Side-chain edits in a minibinder against the copper-sensing transcriptional repressor CsoR

The site on the copper-sensing transcriptional repressor CsoR poses a problem of mixed chemistry. Its helices display leucine, valine, methionine and phenylalanine side chains among charged and polar ones, so a binder has to cover nonpolar surface while leaving polar groups with water or a partner. The binder here is a helical miniprotein of 87 residues. All structures and changes in binding described below are computed, and none has been checked by experiment.

Target sequence: MTGRATAPQAETTPHPGESCHSHGPDHLCMPEEARRKAARRLAIARGHLESVRKSLEDPDVYCVDVLKQLKAVQGALQGAAGVVLRGHLESHVATAHERGDEQRIVDELMEVFKYT

Starting design: SMQDIIFEVISPSFKDVDHLLRFLELFVNGLVEYVEESGKSPRQKRIHRAIARTILRRLEKARKMAKTGSQLAKVRRLANEARDAVA

Here is the predicted structure of the unmutated complex.
Amino acid sequence: MTGRATAPQAETTPHPGESCHSHGPDHLCMPEEARRKAARRLAIARGHLESVRKSLEDPDVYCVDVLKQLKAVQGALQGAAGVVLRGHLESHVATAHERGDEQRIVDELMEVFKYT
Amino acid sequence: SMQDIIFEVISPSFKDVDHLLRFLELFVNGLVEYVEESGKSPRQKRIHRAIARTILRRLEKARKMAKTGSQLAKVRRLANEARDAVA
């Protein structure tokens, strides 16, 4: 497997089956609904991005149209990221008291502040 | 933005004022550390520290008062003030 393409493949897929049910306070898992909604939004964005990629095969493609479509894909990705963040927060912020991990949640939020 | 989502979710996620107060105290302290590690000027950092200390004092005063649903709305306003202080 060494020397293969640089793109990640099946061996590294996030398909372990051991979701938040198997992890304690070290890793807070996404709620299933938020995970499904984000994945659906990403699937739609992927299809849109592929359509834009294919449009570049046309020598007559207008670059402004491509740029507008890329902007739309970026917005869709930002929307998916928002679903992920909101789902995480809505599920875990209110229950942090019960787990005793309010400080960990705050630290996660500060990381989001730092890099967004 | 992701920051906007954070502020939009924190306050309404809580139904218990004690849980919200505890979380906000930790959150405001986290924001102070975030600002201290940022590229903001020393003057801006001093302003943010002063605002944060005022908010923390108000949160502590609120913790000592009777815990009711109307208190929750007041505490949620303090969360919005923390948002404005970081902006």

In the starting design, the binder's first helix lays Met2, Ile5, Ile6 and Val9 along a target surface that includes Leu85 and Leu89, and its Glu8 pairs with target Arg86. The second helix runs from binder His19, against target His97, to binder Tyr34, against target Phe113 and Lys114. Each variant is made from the running best, initially this design, and compared with it.

Tyrosine in place of binder Phe14 gives a poorer predicted binder. The phenylalanine, in the loop after the first helix, rests on target Val93 and Ala94, whereas the variant cannot be placed reliably on the target. The added hydroxyl may be ill suited to this small nonpolar patch.

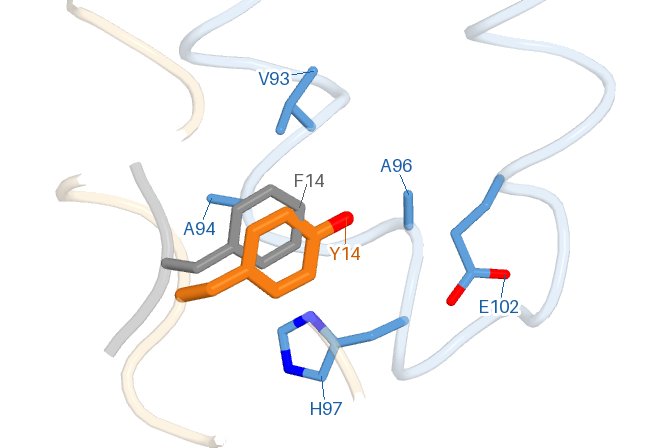
Tyrosine in place of binder Phe14, with the old side chain gray, the new one orange, and target residues including Val93, Ala94 and His97 blue. These views use one predicted model apiece and draw its polar contacts as dashes; the text follows the consensus of the predictions, so the two can differ.

Lysine in place of Gln44, in the binder's third helix, is expected to enhance affinity. Neither side chain keeps a contact with the target, although binder Ser13 now meets target Val93. The contacts do not show how the added positive charge helps. This variant becomes the running best.

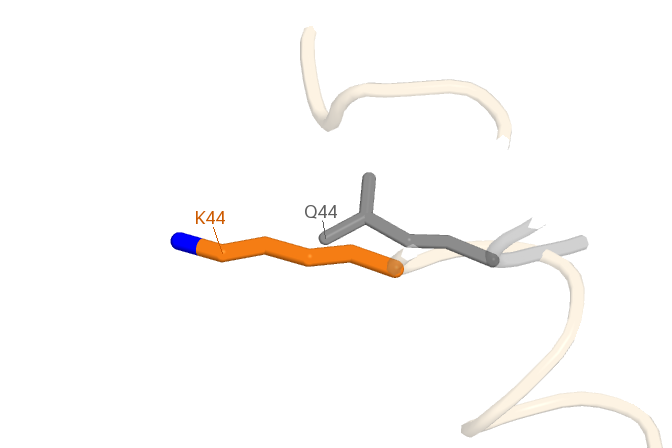
Lysine in place of binder Gln44, with no target residue near enough to draw.

Lysine in place of binder Arg53, also in the third helix, underperforms in silico. The charge is conserved, and neither residue engages the target steadily. Elsewhere, binder Tyr34 loses its packing against target Lys114, so the effect may be indirect. Arg53 stays.

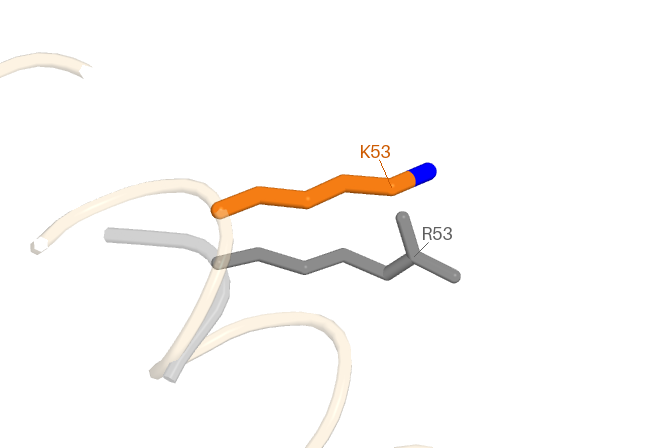
Lysine in place of binder Arg53, with the target too distant to appear.

A variant with phenylalanine in place of binder Met2 and methionine in place of binder Phe7 is far inferior by the score. In the running best, Met2 lies among target Ala81, Gly82, Leu85, Val112 and Thr116, and Phe7 meets target Phe113. The variant has no dependable modelled position. Both first-helix edits preserve nonpolar character, which suggests that shape matters, but their effects cannot be separated.

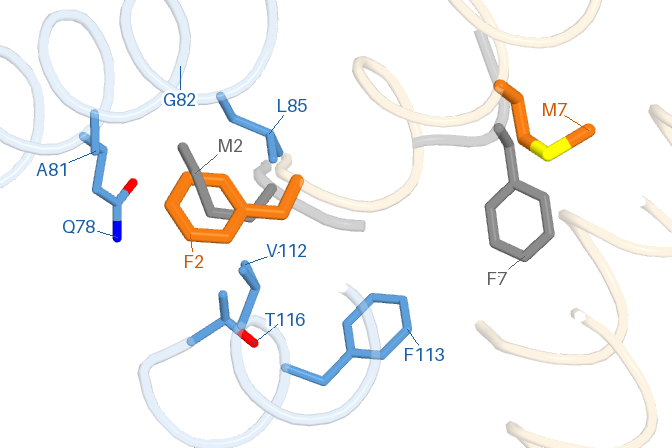
Phenylalanine in place of binder Met2 and methionine in place of binder Phe7, with target residues including Ala81, Leu85, Val112 and Phe113.

Methionine in place of binder Ile5, together with tyrosine in place of binder Phe23, is expected to reduce affinity sharply. Ile5 ordinarily covers target Gly82, Leu85 and Arg86, while Phe23, on the second helix, sits among target Val93, Glu102, Ile105, Val106 and Leu109. How the variant would dock is uncertain. Burying a hydroxyl in that mostly nonpolar cluster could be costly, though the more flexible methionine may also contribute.

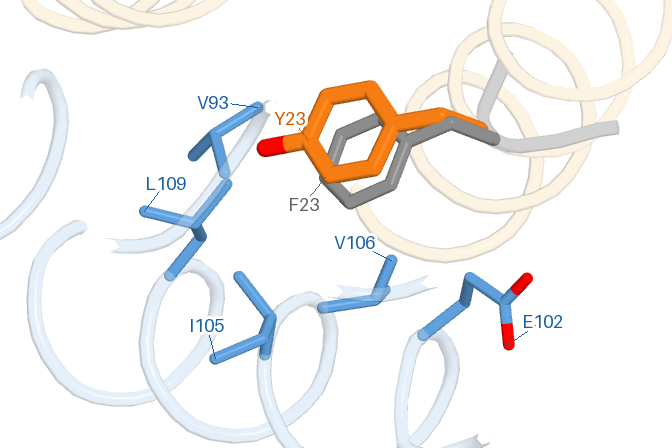
Tyrosine in place of binder Phe23, with the variant laid onto the earlier design's pose beside target Val93, Glu102, Ile105, Val106 and Leu109.

With leucine in place of Ile10, in its first helix, the design is a much poorer predicted binder. Isoleucine only grazes target Leu109, yet its isomer leaves the complex without a trustworthy arrangement. So light a contact does not explain the loss. One possibility is that branching close to the backbone suits the binder's own packing here.

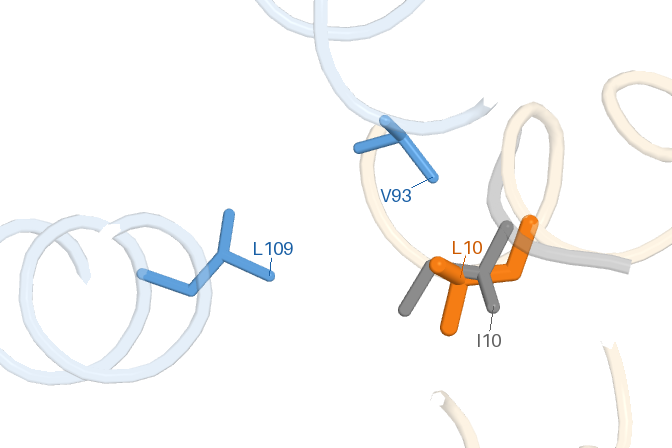
Leucine in place of binder Ile10, near target Val93 and Leu109.

Lysine in place of binder Phe23 underperforms by a wide margin in silico. The ring that lay against target Val93, Ile105, Val106 and Leu109 is gone, and no convincing complex emerges. Although target Glu102 is a potential partner for lysine, the surroundings are chiefly hydrocarbon. A need for a large nonpolar side chain would fit both this result and the earlier variant containing Tyr23.

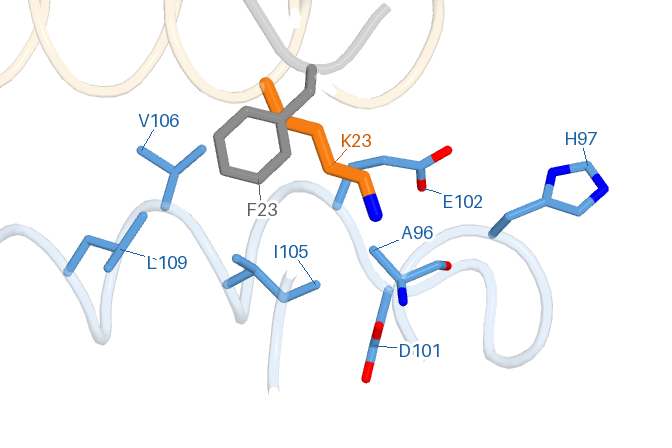
Lysine in place of binder Phe23, with target residues including Glu102, Ile105, Val106 and Leu109.

Asparagine in place of Leu26 and phenylalanine in place of Leu31, both on the binder's second helix, make a variant that is inferior by the score. Leu26 lies against target Glu102, whereas Asn26 hydrogen-bonds to target Gln103 and touches target Val106. Phe31 keeps the leucine's partners, target Met110 and Phe113. Other contacts appear, including a salt bridge from binder Arg22 to target Glu102, but binder Met2, Gln3 and Ile6 lose target Gly82, Phe113 and Val112, respectively. The new polar contacts apparently fail to repay the lost packing, and neither edit is kept.

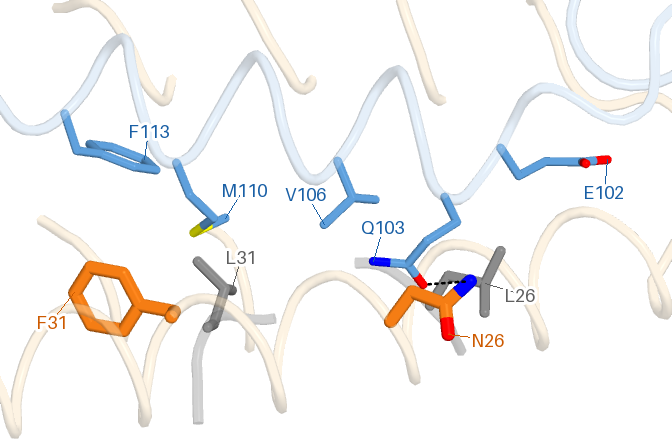
Asparagine in place of binder Leu26 and phenylalanine in place of binder Leu31, with target Glu102, Gln103, Val106, Met110 and Phe113.

Phenylalanine in place of binder Leu20 is expected to reduce affinity greatly. This second-helix leucine has no persistent contact with the target, yet the variant cannot be docked with any assurance. Interface contacts offer no explanation, although the larger ring might disturb the binder's own fold.

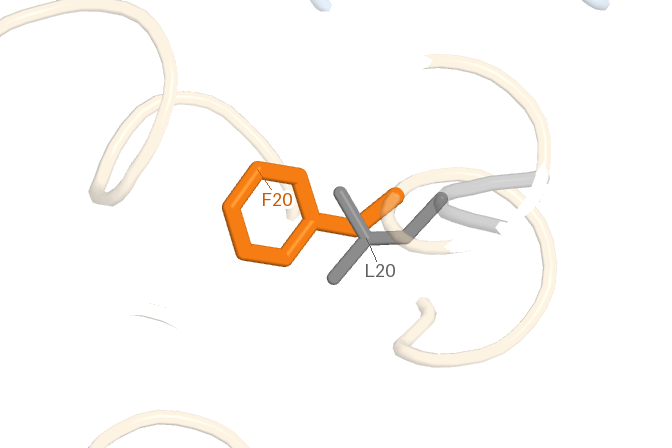
Phenylalanine in place of binder Leu20, with no target residue close enough to show.

Serine in place of binder Gly30 yields a poorer predicted binder. At this glycine the second helix just brushes target Val106 and Met110. Serine packs against target Met110 and hydrogen-bonds to target Gln103. Binder Arg22 also gains a salt bridge with target Glu102, while binder Ser13 parts from target Val93. Despite the added polar contacts, even a small side chain may crowd the helices here.

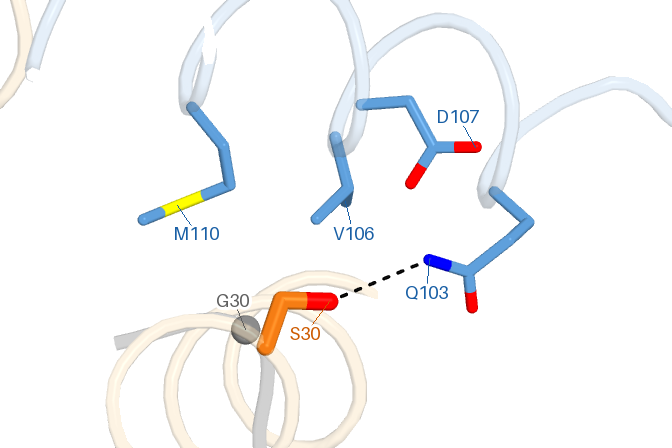
Serine in place of binder Gly30, facing target Gln103, Val106, Asp107 and Met110.

Glycine in place of binder Gln3, combined with histidine in place of binder Phe14, underperforms severely in silico. The original residues touch target Phe113 and Val93, respectively, and the variant's placement is unresolved. Glycine may loosen the first helix, and histidine, like tyrosine before it, brings polarity to a nonpolar loop contact. Either edit, or both, could be responsible.

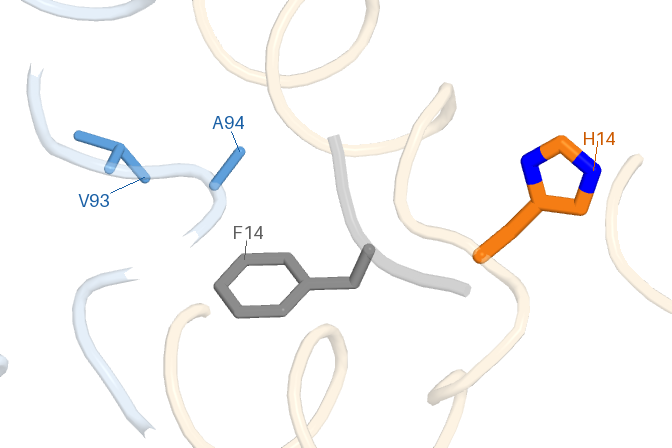
Histidine in place of binder Phe14, beside target Val93 and Ala94.

Arginine in place of binder Gln3, combined with proline in place of binder Ala66, outperforms the running best in silico. Where glutamine simply leans on target Phe113, arginine packs against both Phe113 and Thr116 of the target, hydrogen-bonding to the backbone of the former and to the latter. Binder Tyr34 also gains a hydrogen bond to the target Phe113 backbone, while binder Met2 and Ser13 lose target Gly82 and Val93. Loop position 66 has no steady target contact in either form. Arginine's reach and hydrogen-bond donors offer a plausible explanation, but no variant isolates it from the proline. Both edits are carried forward.

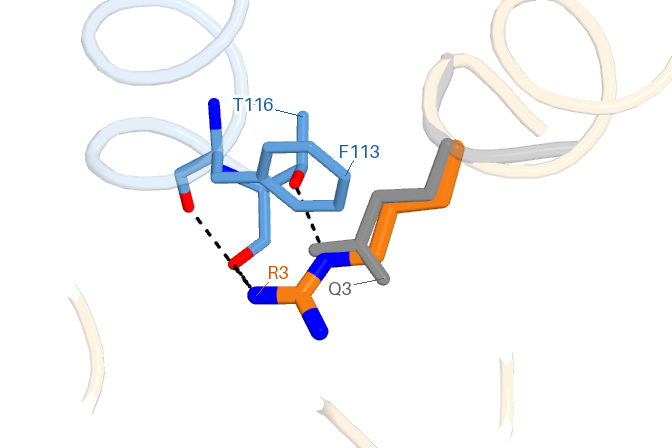
Arginine in place of binder Gln3, beside target Phe113 and Thr116.

Tyrosine in place of binder Gly30 is far inferior by the score. The glycine's glancing approach to target Val106 and Met110 gives way to a complex with no well-defined geometry. Since serine carries a penalty and tyrosine a larger one, the likely reading is that this position has little room for a side chain.

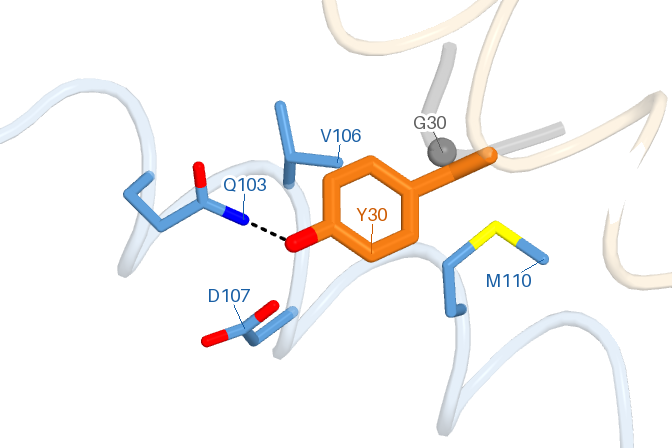
Tyrosine in place of binder Gly30, with target Gln103, Val106, Asp107 and Met110.

Alanine in place of binder Phe7 makes a much poorer predicted binder. The phenylalanine packs against target Phe113, but the methyl group holds no target contact. Binder Arg3 also loses its packing and backbone hydrogen bond with target Phe113, and its hydrogen bond to target Thr116. The ring therefore seems both to cover nonpolar surface and to support neighboring polar contacts, a view consistent with the earlier variant containing Met7.

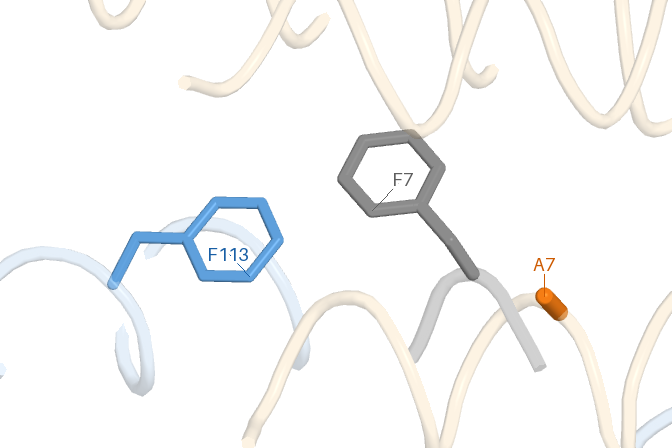
Alanine in place of binder Phe7, next to target Phe113.

Histidine in place of binder Arg22, with leucine in place of binder Ala52, leaves predicted binding about the same. In the running best, Arg22 on the second helix packs against target Glu102 and forms a salt bridge with it, whereas histidine keeps only the packing. Position 52, on the third helix, has no lasting target contact before or after. Binder Ser13 regains target Val93, and binder Tyr34 loses its hydrogen bond to the target backbone. The salt bridge appears dispensable, unless the other changes offset its loss. Neither edit is adopted.

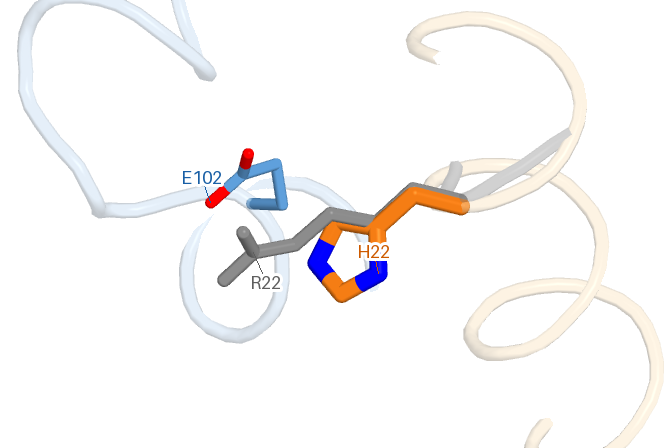
Histidine in place of binder Arg22, next to target Glu102.

Lysine in place of binder Pro12 is superior by the score. Neither residue, near the end of the first helix, holds a contact with the target, and binder Arg3 even loses its hydrogen bond to the backbone of target Phe113. The contacts thus leave the gain unexplained. Replacing proline restores a backbone amide hydrogen and may let the helix finish more regularly. Lys12 joins the running best.

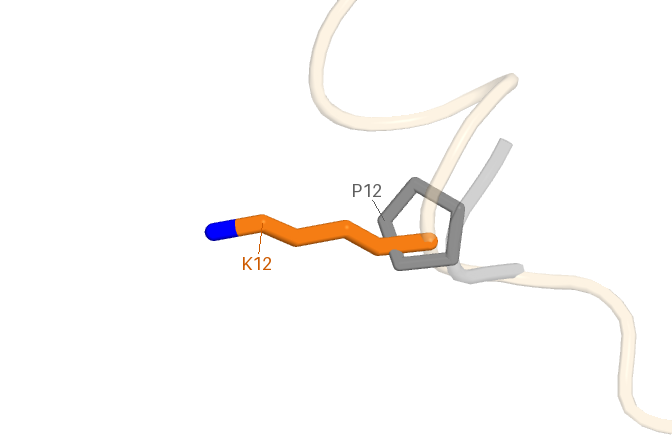
Lysine in place of binder Pro12, with no target residue within drawing distance.

Glutamine in place of binder His19 is expected to reduce affinity. Both side chains, early in the second helix, touch target His97 and hydrogen-bond to it. Elsewhere, binder Arg3 regains its bond to the target Phe113 backbone as binder Tyr34 loses its own, and binder Ser13 meets target Ala94. These exchanges give no clear cause, though a rigid ring may fit against target His97 better than a flexible amide does. His19 is retained.

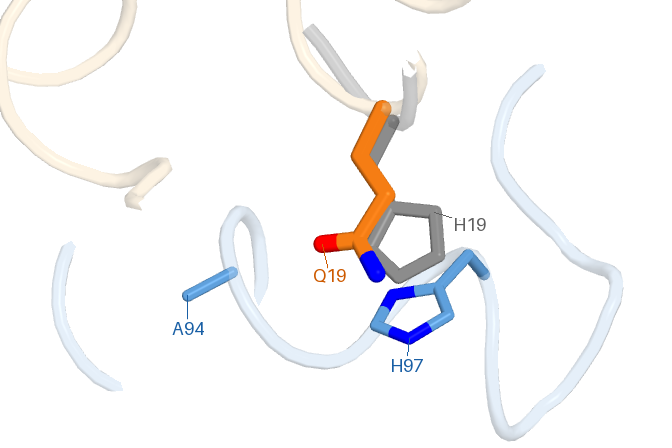
Glutamine in place of binder His19, near target Ala94 and His97.

Tryptophan in place of binder Ile10 greatly underperforms in silico. For all its size, the indole only skims target Val93 and Leu109, the latter already within the isoleucine's reach. Binder Ser13 gains target Ala94, but binder Ile6 loses target Val112, and target Phe113 loses both the packing of binder Phe7 and the hydrogen bond from binder Tyr34. Taken with the leucine variant, this suggests that isoleucine's particular shape helps seat the first helix.

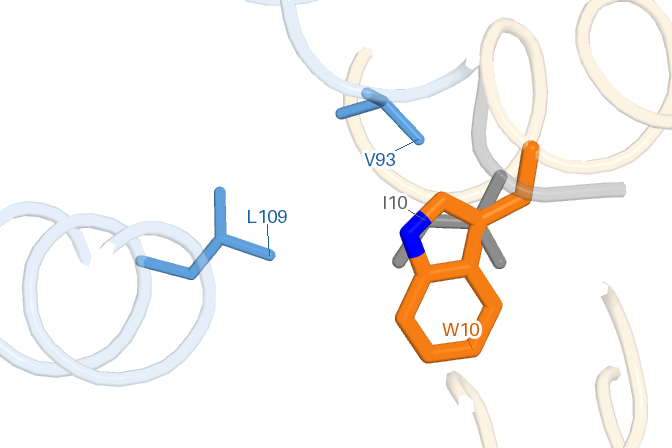
Tryptophan in place of binder Ile10, near target Val93 and Leu109.

The best design overall carries arginine in place of Gln3, lysine in place of Pro12, lysine in place of Gln44 and proline in place of Ala66. It is a far better predicted binder than the starting design, and its interface is modelled with confidence.

Final design: SMRDIIFEVISKSFKDVDHLLRFLELFVNGLVEYVEESGKSPRKKRIHRAIARTILRRLEKARKMPKTGSQLAKVRRLANEARDAVA

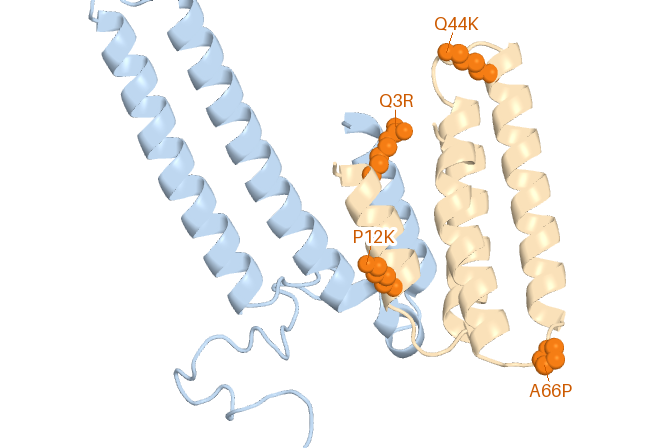
The whole final complex, with the target pale blue, the binder pale orange, and side chains that differ from the start as orange spheres.

The predictions favor a binder that meets this target with closely fitted nonpolar side chains on two helices. On the first, binder Met2, Ile5, Ile6 and Val9 cover the surface around target Leu85 and Leu89, and aromatic Phe7 meets target Phe113. On the second, binder Phe23 supplies a nonpolar ring for target Val93, Ile105, Val106 and Leu109, while binder Phe27, Leu31 and Tyr34 gather around target Phe113. Among the residues tried, the binder does best with isoleucine at position 10, phenylalanine at 14, histidine at 19 and glycine at 30. Polar contacts complete the modelled interface: binder Arg3 with target Thr116, binder Glu8 with target Arg86, binder His19 with target His97, binder Tyr34 with the target Phe113 backbone, and the seemingly replaceable binder Arg22 with target Glu102.

The predictions disfavor polar groups at binder positions 14 and 23, a shortened side chain at 7, and added bulk at 10, 20 or 30. An extra hydrogen bond or salt bridge does not ensure a predicted gain, and a conservative exchange can be costly. Positions without target contacts also deserve attention, since the predictions prefer lysine at binder positions 12 and 44 and arginine at 53.